Let's start with the two molecules. The target is a DUF2867 domain-containing protein from Arcobacteraceae, and the sequence shown may be one domain of it.

Target sequence: MKGICLSSIIYDSKVLEYIDRVDYTDSFETKVSSGETIKELYLELVNSKSKTTDFLMYIRNKIMSIFGVKTVDKNINDDFTVGSKIGLFKIYYISDTEIIAGEKDWHLDFCVSFFKKDDKVMLSTIVKYNNGFGKIYMNIIKPFHKLLVKNSLKKLNK

The binder is a helical minibinder of 90 residues.

Starting binder sequence: MSEEEIEELIRRLERKLREAEELLRILFDMVRARVEIARRAERGEEDEEEAENLPFEGMAAMVMIGRLMRQLMVGMEMLRRELEEARRRQ

Predicted starting complex, target first:
Amino acid sequence: MKGICLSSIIYDSKVLEYIDRVDYTDSFETKVSSGETIKELYLELVNSKSKTTDFLMYIRNKIMSIFGVKTVDKNINDDFTVGSKIGLFKIYYISDTEIIAGEKDWHLDFCVSFFKKDDKVMLSTIVKYNNGFGKIYMNIIKPFHKLLVKNSLKKLNK
Amino acid sequence: MSEEEIEELIRRLERKLREAEELLRILFDMVRARVEIARRAERGEEDEEEAENLPFEGMAAMVMIGRLMRQLMVGMEMLRRELEEARRRQ
């Protein structure tokens, strides 16, 4: 992981305004080009389309077909609204120094803070477990999450 | 509701439940495959190209997989309860 390191401080971040309890957190940082804006770097970080995303949308449509519009849980109905999110994360906050995005759900709330300071960016993940399923799921996927974050930051490294 | 209508409802609910169970298995397998990629990378095993080609949307995909699994589990519980009710009317 050349050019990627653990970051120990996110004290200038507004992320705790969007998630009210920290059950898991990590932070990774890398050096970037000083000429790129936070929006440009974030767009390099997120891609809107992939084979996996297309397949998951297919799965989502199959779920909607099975349960129909009579699904009783309003959270399920909200999750079925395809046009409510750009990409897979909802953007909560944008400034010249920070983008906060995430997803809030019954089982876990997941927030990322993409913070730019000087020639560095820091990507922090904050997770709140809302029940036992969320805790178990996050712990199962945690190694994959860390790998993805590190690889994504490696692509931004300059 | 006629007896024939109740039998058709039961068959429809059973089909939906089987379809939901299959989708849940597919999603679980997707999680397992991705965790295995990460475990191999932690061990320093090759296929660094596979790991390096994983875009950030893979993290968003894992969040979505979790959400879809939750939706299936909740919906399947509701289908099971509806199926029990229909069987009592039979």

Every structure here is modelled, and every verdict on binding is a prediction read from a score of the modelled interface; nothing has been measured.

Here is how the starting design sits. Binder helix 1 runs across a greasy surface made by target helices: Leu27 meets target Ile59, Met30 meets target Phe55 and Leu56, and Ala38 meets target Pro143, Phe144 and Leu147. The binder's loop, roughly Leu54 to Ala60, tucks Phe56 among target Leu45, Val46, Phe89 and Leu123. Binder helix 3 lays Leu68 over target Leu56, Ile59 and Ile63, while its Arg67 and Arg70 reach acidic residues on the target, Glu103 and Asp105. So we have a mostly hydrophobic interface with a charged edge. This design is our first parent sequence, and each candidate is compared with the parent of its moment.

The first candidate is p.Lys16Phe/Arg67Asn/Gln71Tyr. In the parent sequence, Lys16 on helix 1 lies against target Ile66, Arg67 on helix 3 forms salt bridges with target Glu103 and Asp105, and Gln71 only grazes target Ile63. The candidate ranks far worse, and the parent stays. The model finds no placement it trusts, so there are no new contacts to read. Asn67 is neutral and cannot replace the salt bridges, which probably hurts, but the swaps come as a set and the blame can't be divided.

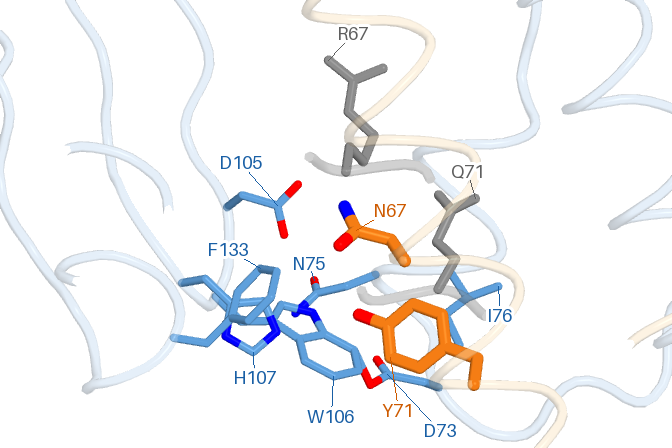
Binder swaps p.Arg67Asn and p.Gln71Tyr laid onto the parent pose, old side chains gray, new ones orange, and target residues including Asp73, Asn75, Asp105 and Phe133 in blue. Only one of the repeated predictions is pictured each time, with dashes for its possible hydrogen bonds; the text follows the consensus of the predictions, so the two can differ.

Next comes p.Lys16Ala/Arg70Ile/Met76Tyr. Lys16 again starts against target Ile66, Arg70 on helix 3 holds a salt bridge with target Asp105, and Met76, further along that helix, barely reaches target Phe67. The score drops heavily: this swap set is predicted to diminish binding by a large margin, and the parent sequence is kept. Again the model offers no reliable pose. With the three swaps made together and no contacts to inspect, the cause stays open.

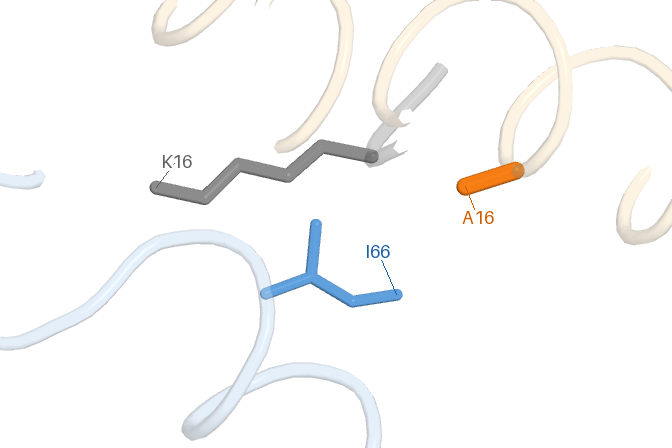
Binder swap p.Lys16Ala laid onto the parent pose, beside target Ile66.

Now a single swap, p.Ala61Pro. Ala61 sits at the start of helix 3 and lightly brushes target Thr52, Leu56 and Leu88. The modelled interface deteriorates badly, and we stay with the parent. No dependable docked pose comes back. Since Ala61 has so little contact to lose, the likelier problem is the backbone: proline is rigid and lacks the backbone N–H that helices use, so it may disturb this stretch of the binder.

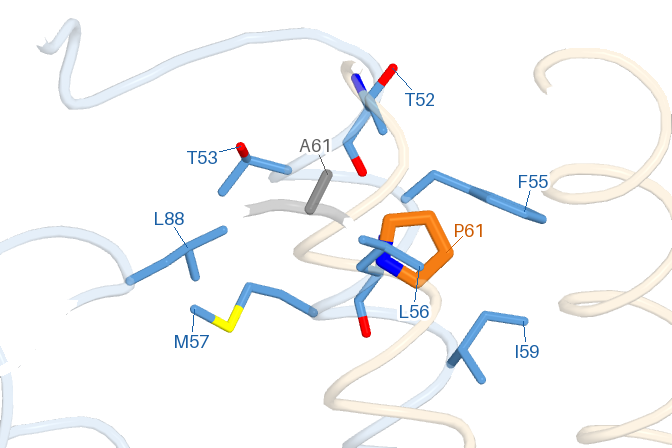
Binder swap p.Ala61Pro laid onto the parent pose, with target Thr52, Leu56 and Leu88 among the residues drawn.

The following candidate is p.Asn53His. Asn53 lies on the short helix 2 and has no steady contact with the target. By the score, the candidate is level with the parent sequence, which is retained. His53 finds no steady partner either, and the only listed change is that binder Met64 lets go of target Leu88. A polar residue replaces another polar residue away from the interface, so a neutral result seems reasonable.

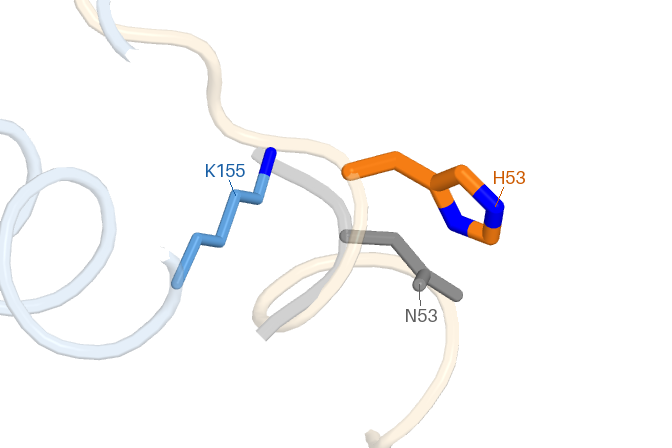
Binder swap p.Asn53His, with target Lys155 drawn.

Then p.Arg34Met/Pro55Gly/Gly58Met. Arg34 on helix 1 hydrogen-bonds to target Thr52 and lies against target Phe144. In the loop, Pro55 skims target Asn47, Leu148, Ser152 and Lys155, and Gly58 skims target Phe144 and Leu148. The set is predicted to destabilize the complex severely, so it is dropped. The model cannot place it with confidence. One possibility is the loop, where a rigid proline becomes flexible glycine and a tiny glycine becomes bulky methionine, but nothing here isolates any of the swaps.

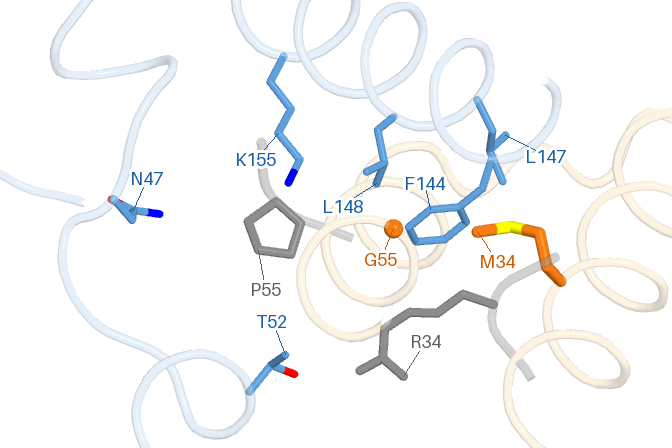
Binder swaps p.Arg34Met and p.Pro55Gly laid onto the parent pose, near target Thr52, Phe144 and Leu148.

The candidate after that is p.Phe56Gln/Leu72Gln. Phe56, in the loop, packs against target Leu45, Val46, Phe89, Leu123 and Ser152, and its backbone hydrogen-bonds to target Ser152. Leu72 on helix 3 covers target Ile63. This one is greatly inferior by the score, and the parent sequence remains. No trustworthy pose is available. Two hydrophobic side chains turn polar at once on a largely greasy surface, which is a plausible cost for the pair, though not one we can assign to either position.

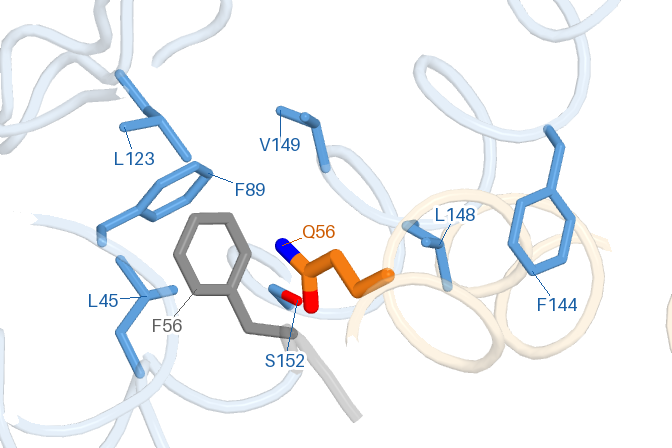
Binder swap p.Phe56Gln laid onto the parent pose, with target Leu45, Phe89, Leu123 and Ser152 among the residues drawn.

Consider p.Ala60Asp, alone. Ala60 closes the loop and nestles against target Leu88 and Phe89. The swap is predicted to diminish binding, a clear loss though not a collapse, and it isn't carried forward. This time there is a pose to look at. Asp60 makes only glancing contact with target Ile86, Gly87, Leu88 and Phe89, and binder Phe56 loses its packing on target Phe89. A negative charge is probably a poor match for those hydrophobic neighbours.

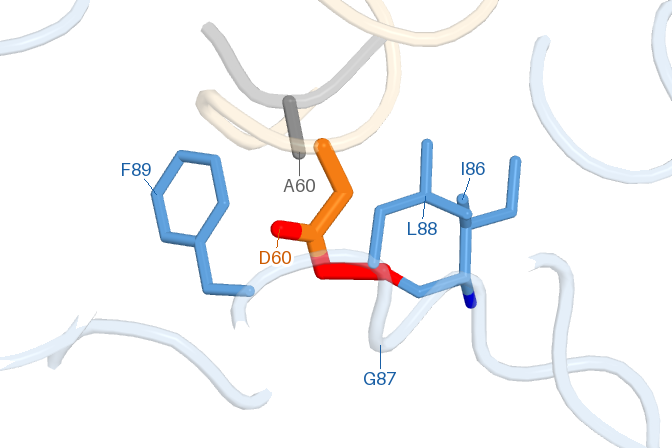
Binder swap p.Ala60Asp, facing target Ile86, Gly87, Leu88 and Phe89.

Back to helix 1 for p.Leu27Gln/Ala38Pro. Leu27 packs against target Ile59, and Ala38 fits against target Pro143, Phe144 and Leu147. The complex is predicted to be strongly destabilized, and the parent sequence holds. The model gives no firm docking. Proline within a helix tends to disrupt it, so p.Ala38Pro is a reasonable suspect, but p.Leu27Gln also removes a hydrophobic side chain and the two are never separated.

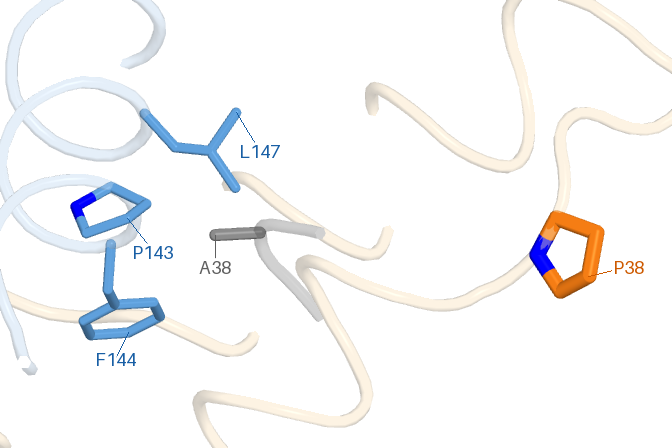
Binder swap p.Ala38Pro laid onto the parent pose, by target Pro143, Phe144 and Leu147.

The next candidate is p.Arg34Asn/Leu68Glu/Leu72Ile. Arg34 has its hydrogen bond to target Thr52 and its packing on target Phe144; Leu68 covers target Leu56, Ile59, Arg60 and Ile63; Leu72 sits on target Ile63. It ranks worse, and the parent is unchanged. Asn34 keeps target Phe144 but not the hydrogen bond, and Ile72 keeps target Ile63. Glu68 gains a salt bridge with target Arg60 while giving up target Leu56 and Ile59. Elsewhere, binder Met73 loses target Phe133. Probably the new charge pair doesn't repay the lost hydrophobic contact, although the swaps arrive together.

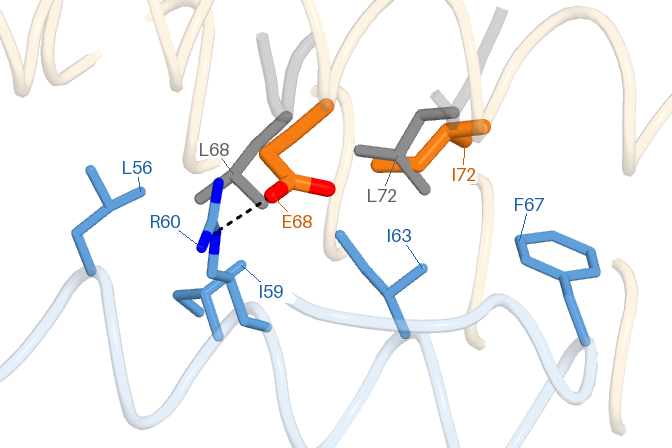
Binder swaps p.Leu68Glu and p.Leu72Ile, with target Leu56, Ile59, Arg60 and Ile63 among the residues drawn.

Here is p.Met59Pro/Met62His/Arg70Ser. Met59 in the loop packs on target Phe89, Phe110, His145 and Leu148. Met62, on helix 3, touches target Ile141 and Phe144, and its backbone hydrogen-bonds to target Tyr137. Arg70 pairs with target Asp105. The modelled interface improves, and this candidate becomes the new parent sequence. Pro59 now rests on target Val46. His62 keeps the backbone bond, packs on target Phe110, Ile141 and His145, and adds a hydrogen bond to target His145. Ser70 gives up the salt bridge but settles against target Trp106, His107 and Phe133. Some loop packing by binder Leu54 and Phe56 is lost. The polar ring of His62 may suit target His145 better than methionine does, but the gain belongs to the set.

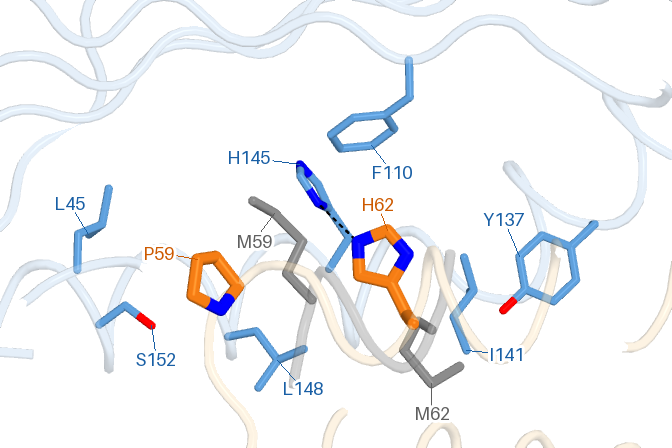
Binder swaps p.Met59Pro and p.Met62His, with target Phe110, Tyr137, Ile141 and His145 among the residues drawn.

On that new parent we try p.Glu19Ser/Ala38Glu/Arg67Tyr. Glu19 on helix 1 lies on target Ile66, Ala38 packs against target Pro143 and Phe144, and Arg67 holds its salt bridges with target Glu103 and Asp105. The candidate is far inferior by the score, and the parent stays in place. Ser19 still meets target Ile66, but Glu38 merely grazes target Leu147, and Tyr67 packs on target Asp105 without any salt bridge. The whole pose shifts, and binder Met30, Val35 and Ala41 each lose hydrophobic contact. A likely reason is charge in the wrong places: added beside greasy residues at 38, removed beside acidic ones at 67.

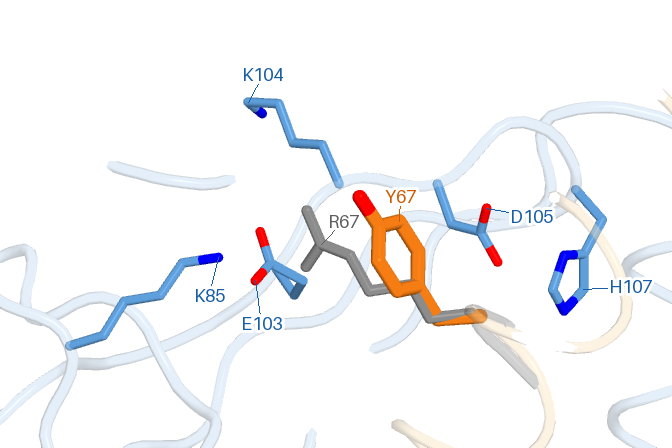
Binder swap p.Arg67Tyr, with target Lys85, Glu103 and Asp105 among the residues drawn.

A single swap follows: p.Val63Phe. Val63 on helix 3 packs against target Phe89 and Phe110. The swap is predicted to boost binding, and it is carried forward as the new parent sequence. Phe63 stays on target Phe110 and spreads over target Leu108, Thr125, Val127, Met138 and His145. The larger aromatic side chain probably covers more of this mostly hydrophobic patch than valine can. Because nothing else changes, the predicted gain can be credited to this position.

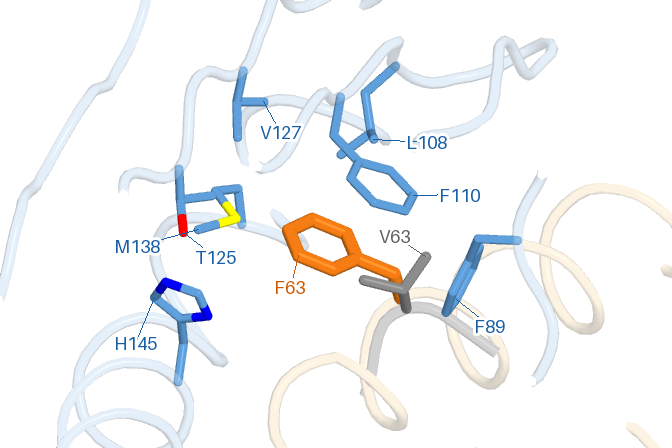
Binder swap p.Val63Phe, with target Leu108, Phe110, Val127 and Met138 among the residues drawn.

We return to the charged edge with p.Arg67Lys. Arg67 makes salt bridges with target Glu103 and Asp105. The ranking hardly moves, and the parent sequence is kept. Lys67 retains the salt bridge with target Glu103 and still packs on target Asp105, but no longer pairs its charge with that aspartate. Keeping a positive charge beside acidic residues is probably what holds the prediction steady.

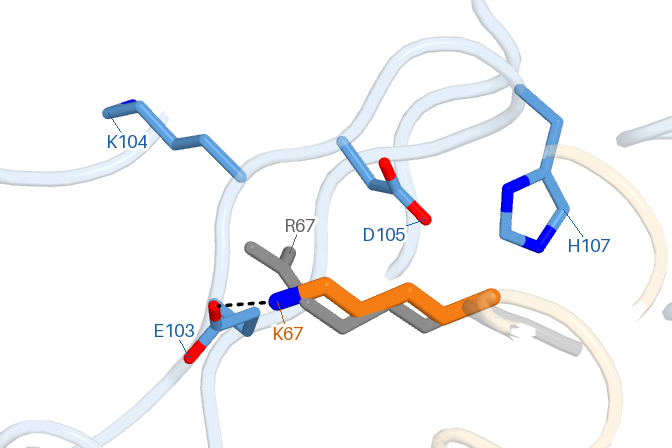
Binder swap p.Arg67Lys, with target Glu103, Lys104, Asp105 and His107.

Now p.Arg34Met/Pro55Asp. In the current parent, Arg34 packs on target Phe144 and no longer shows its hydrogen bond to target Thr52, while Pro55 barely meets target Leu148. The pair is predicted to stabilize the complex, and it becomes the parent sequence. Met34 packs on target Ile141 as well as Phe144. Asp55 packs on target Ser50 and Lys51, its side chain hydrogen-bonds to the backbone of target Lys51, and its own backbone bonds to target Thr52. Binder Phe56 moves onto target Thr52, Phe144 and Leu148, losing a backbone bond to target Ser50. An uncharged, hydrophobic side chain at 34 and a polar one at 55 each seem to fit their surroundings, but their shares of the gain are unknown.

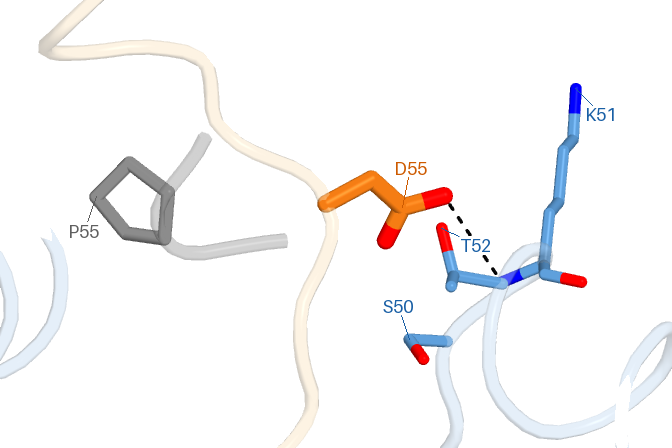
Binder swap p.Pro55Asp, the old binder laid onto the new pose, with target Ser50, Lys51 and Thr52.

Next, p.Met64Phe. Met64 on helix 3 packs against target Leu56 and Met57. The score calls it a draw, so the parent sequence stands. Phe64 keeps both partners and also touches target Arg60, Phe80, Leu88 and Phe89. Binder Ala20 and Phe63 pick up contacts too. On paper that looks richer, yet the prediction doesn't improve, and the contacts don't tell us why.

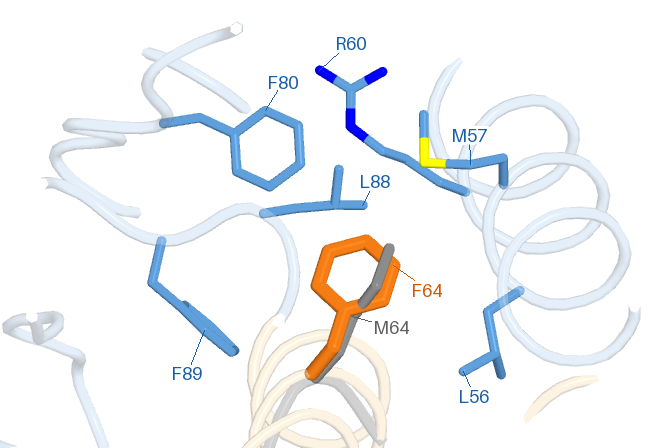
Binder swap p.Met64Phe, with target Leu56, Met57, Arg60, Phe80, Leu88 and Phe89.

The same swap returns in company, as p.Leu17Ile/Phe56Lys/Met64Phe. Leu17 on helix 1 has no steady target contact, Phe56 packs on target Thr52, Phe144 and Leu148, and Met64 packs on target Leu56 and Met57. Predicted binding is essentially unchanged, and the parent is retained. Ile17 remains without a steady contact, Lys56 only skims target Asn47 and Ser50, and Phe64 covers target Leu56, Met57, Arg60 and Leu88. Binder Asp55 loses its grip on target Ser50 and Lys51, while binder Glu57 gains hydrogen bonds to target Ser50 and Thr52. Those polar gains may offset the losses.

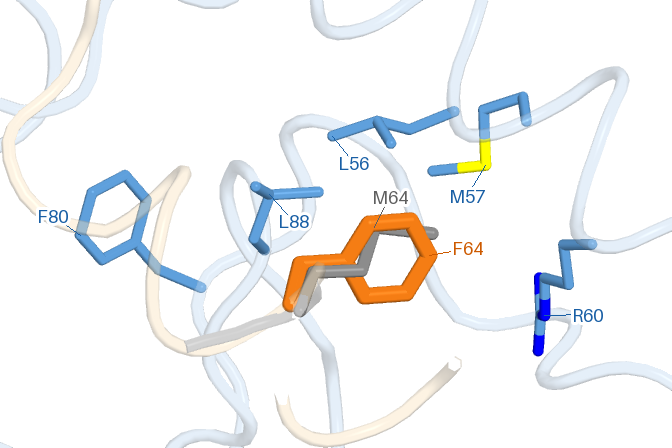
Binder swap p.Met64Phe in the triple candidate, with target Leu56, Met57, Arg60, Phe80 and Leu88.

Then there is p.Leu23Ser/Leu54Ala. Leu23 on helix 1 packs on target Lys62 and Ile63; Leu54, at the head of the loop, packs on target Phe144, Leu147 and Leu148. The candidate ranks worse, and the parent sequence is not replaced. Ser23 just touches target Lys62, and Ala54 just touches target Thr52. Binder Glu57 also loses a hydrogen bond to target Thr53. Both swaps shorten a hydrophobic side chain, and the lost packing is the probable cost, shared in unknown proportion.

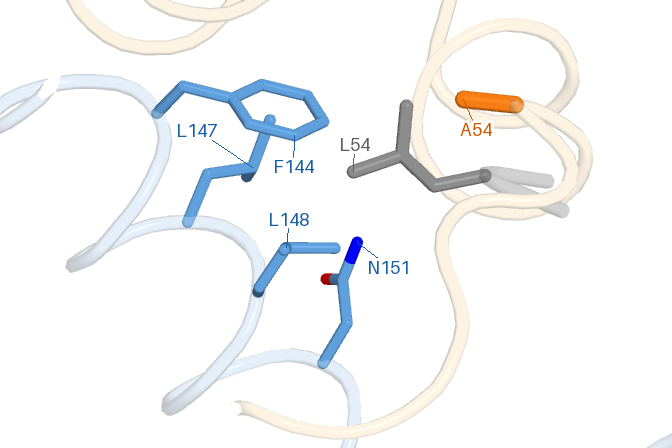
Binder swap p.Leu54Ala, with target Phe144, Leu147, Leu148 and Asn151.

That closes the series. The overall best is the parent sequence we have just been using, set by p.Arg34Met/Pro55Asp on top of p.Val63Phe and p.Met59Pro/Met62His/Arg70Ser. It is predicted to be far superior to the starting design, with a confidently modelled interface.

Final binder sequence: MSEEEIEELIRRLERKLREAEELLRILFDMVRAMVEIARRAERGEEDEEEAENLDFEGPAAHFMIGRLMSQLMVGMEMLRRELEEARRRQ

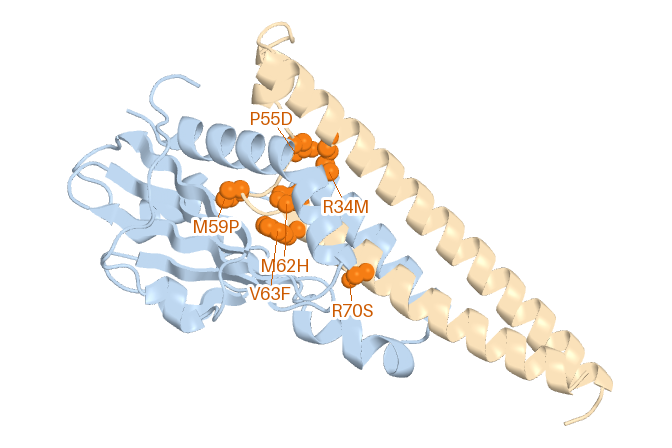
The whole final complex, target pale blue and binder pale orange, with the side chains that differ from the start shown as orange spheres.

So what does this target want from a binder? The predictions favor a hydrophobic core on helix 1 and helix 3, with polar groups placed where the target can answer them. On helix 1, Leu23, Leu27 and Met30 lie along target Phe55 to Ile63, and Ala38 sits small and uncharged near target Phe144. The candidates that put proline or glutamate at 38 do much worse, though always with other swaps. Met34 appears in the best design, but also in a failed set, so its own value is unsettled.

On helix 3, position 63 gives the clearest lesson: phenylalanine is favored over valine against target Phe110 and its neighbours. Leu68 looks worth keeping hydrophobic, with the caution that glutamate was tried there only in a group. Position 64 accepts methionine or phenylalanine equally. Position 67 should carry a positive charge for target Glu103 and Asp105; arginine and lysine rank alike, while the sets with asparagine or tyrosine fall far behind. His62 and Ser70 belong to an improving set, but isoleucine at 70 sits in a failing one.

In the loop, the predictions favor a small, uncharged residue at 60, and proline at 61 is best avoided. Asp55 makes useful-looking polar contacts, and Leu54 seems better left long. Phe56 is less clear: glutamine arrives in a failed pair, yet a later set with lysine there shows no predicted cost. Above all, more contacts do not guarantee a better prediction, and whether any of these designs truly binds is still unknown.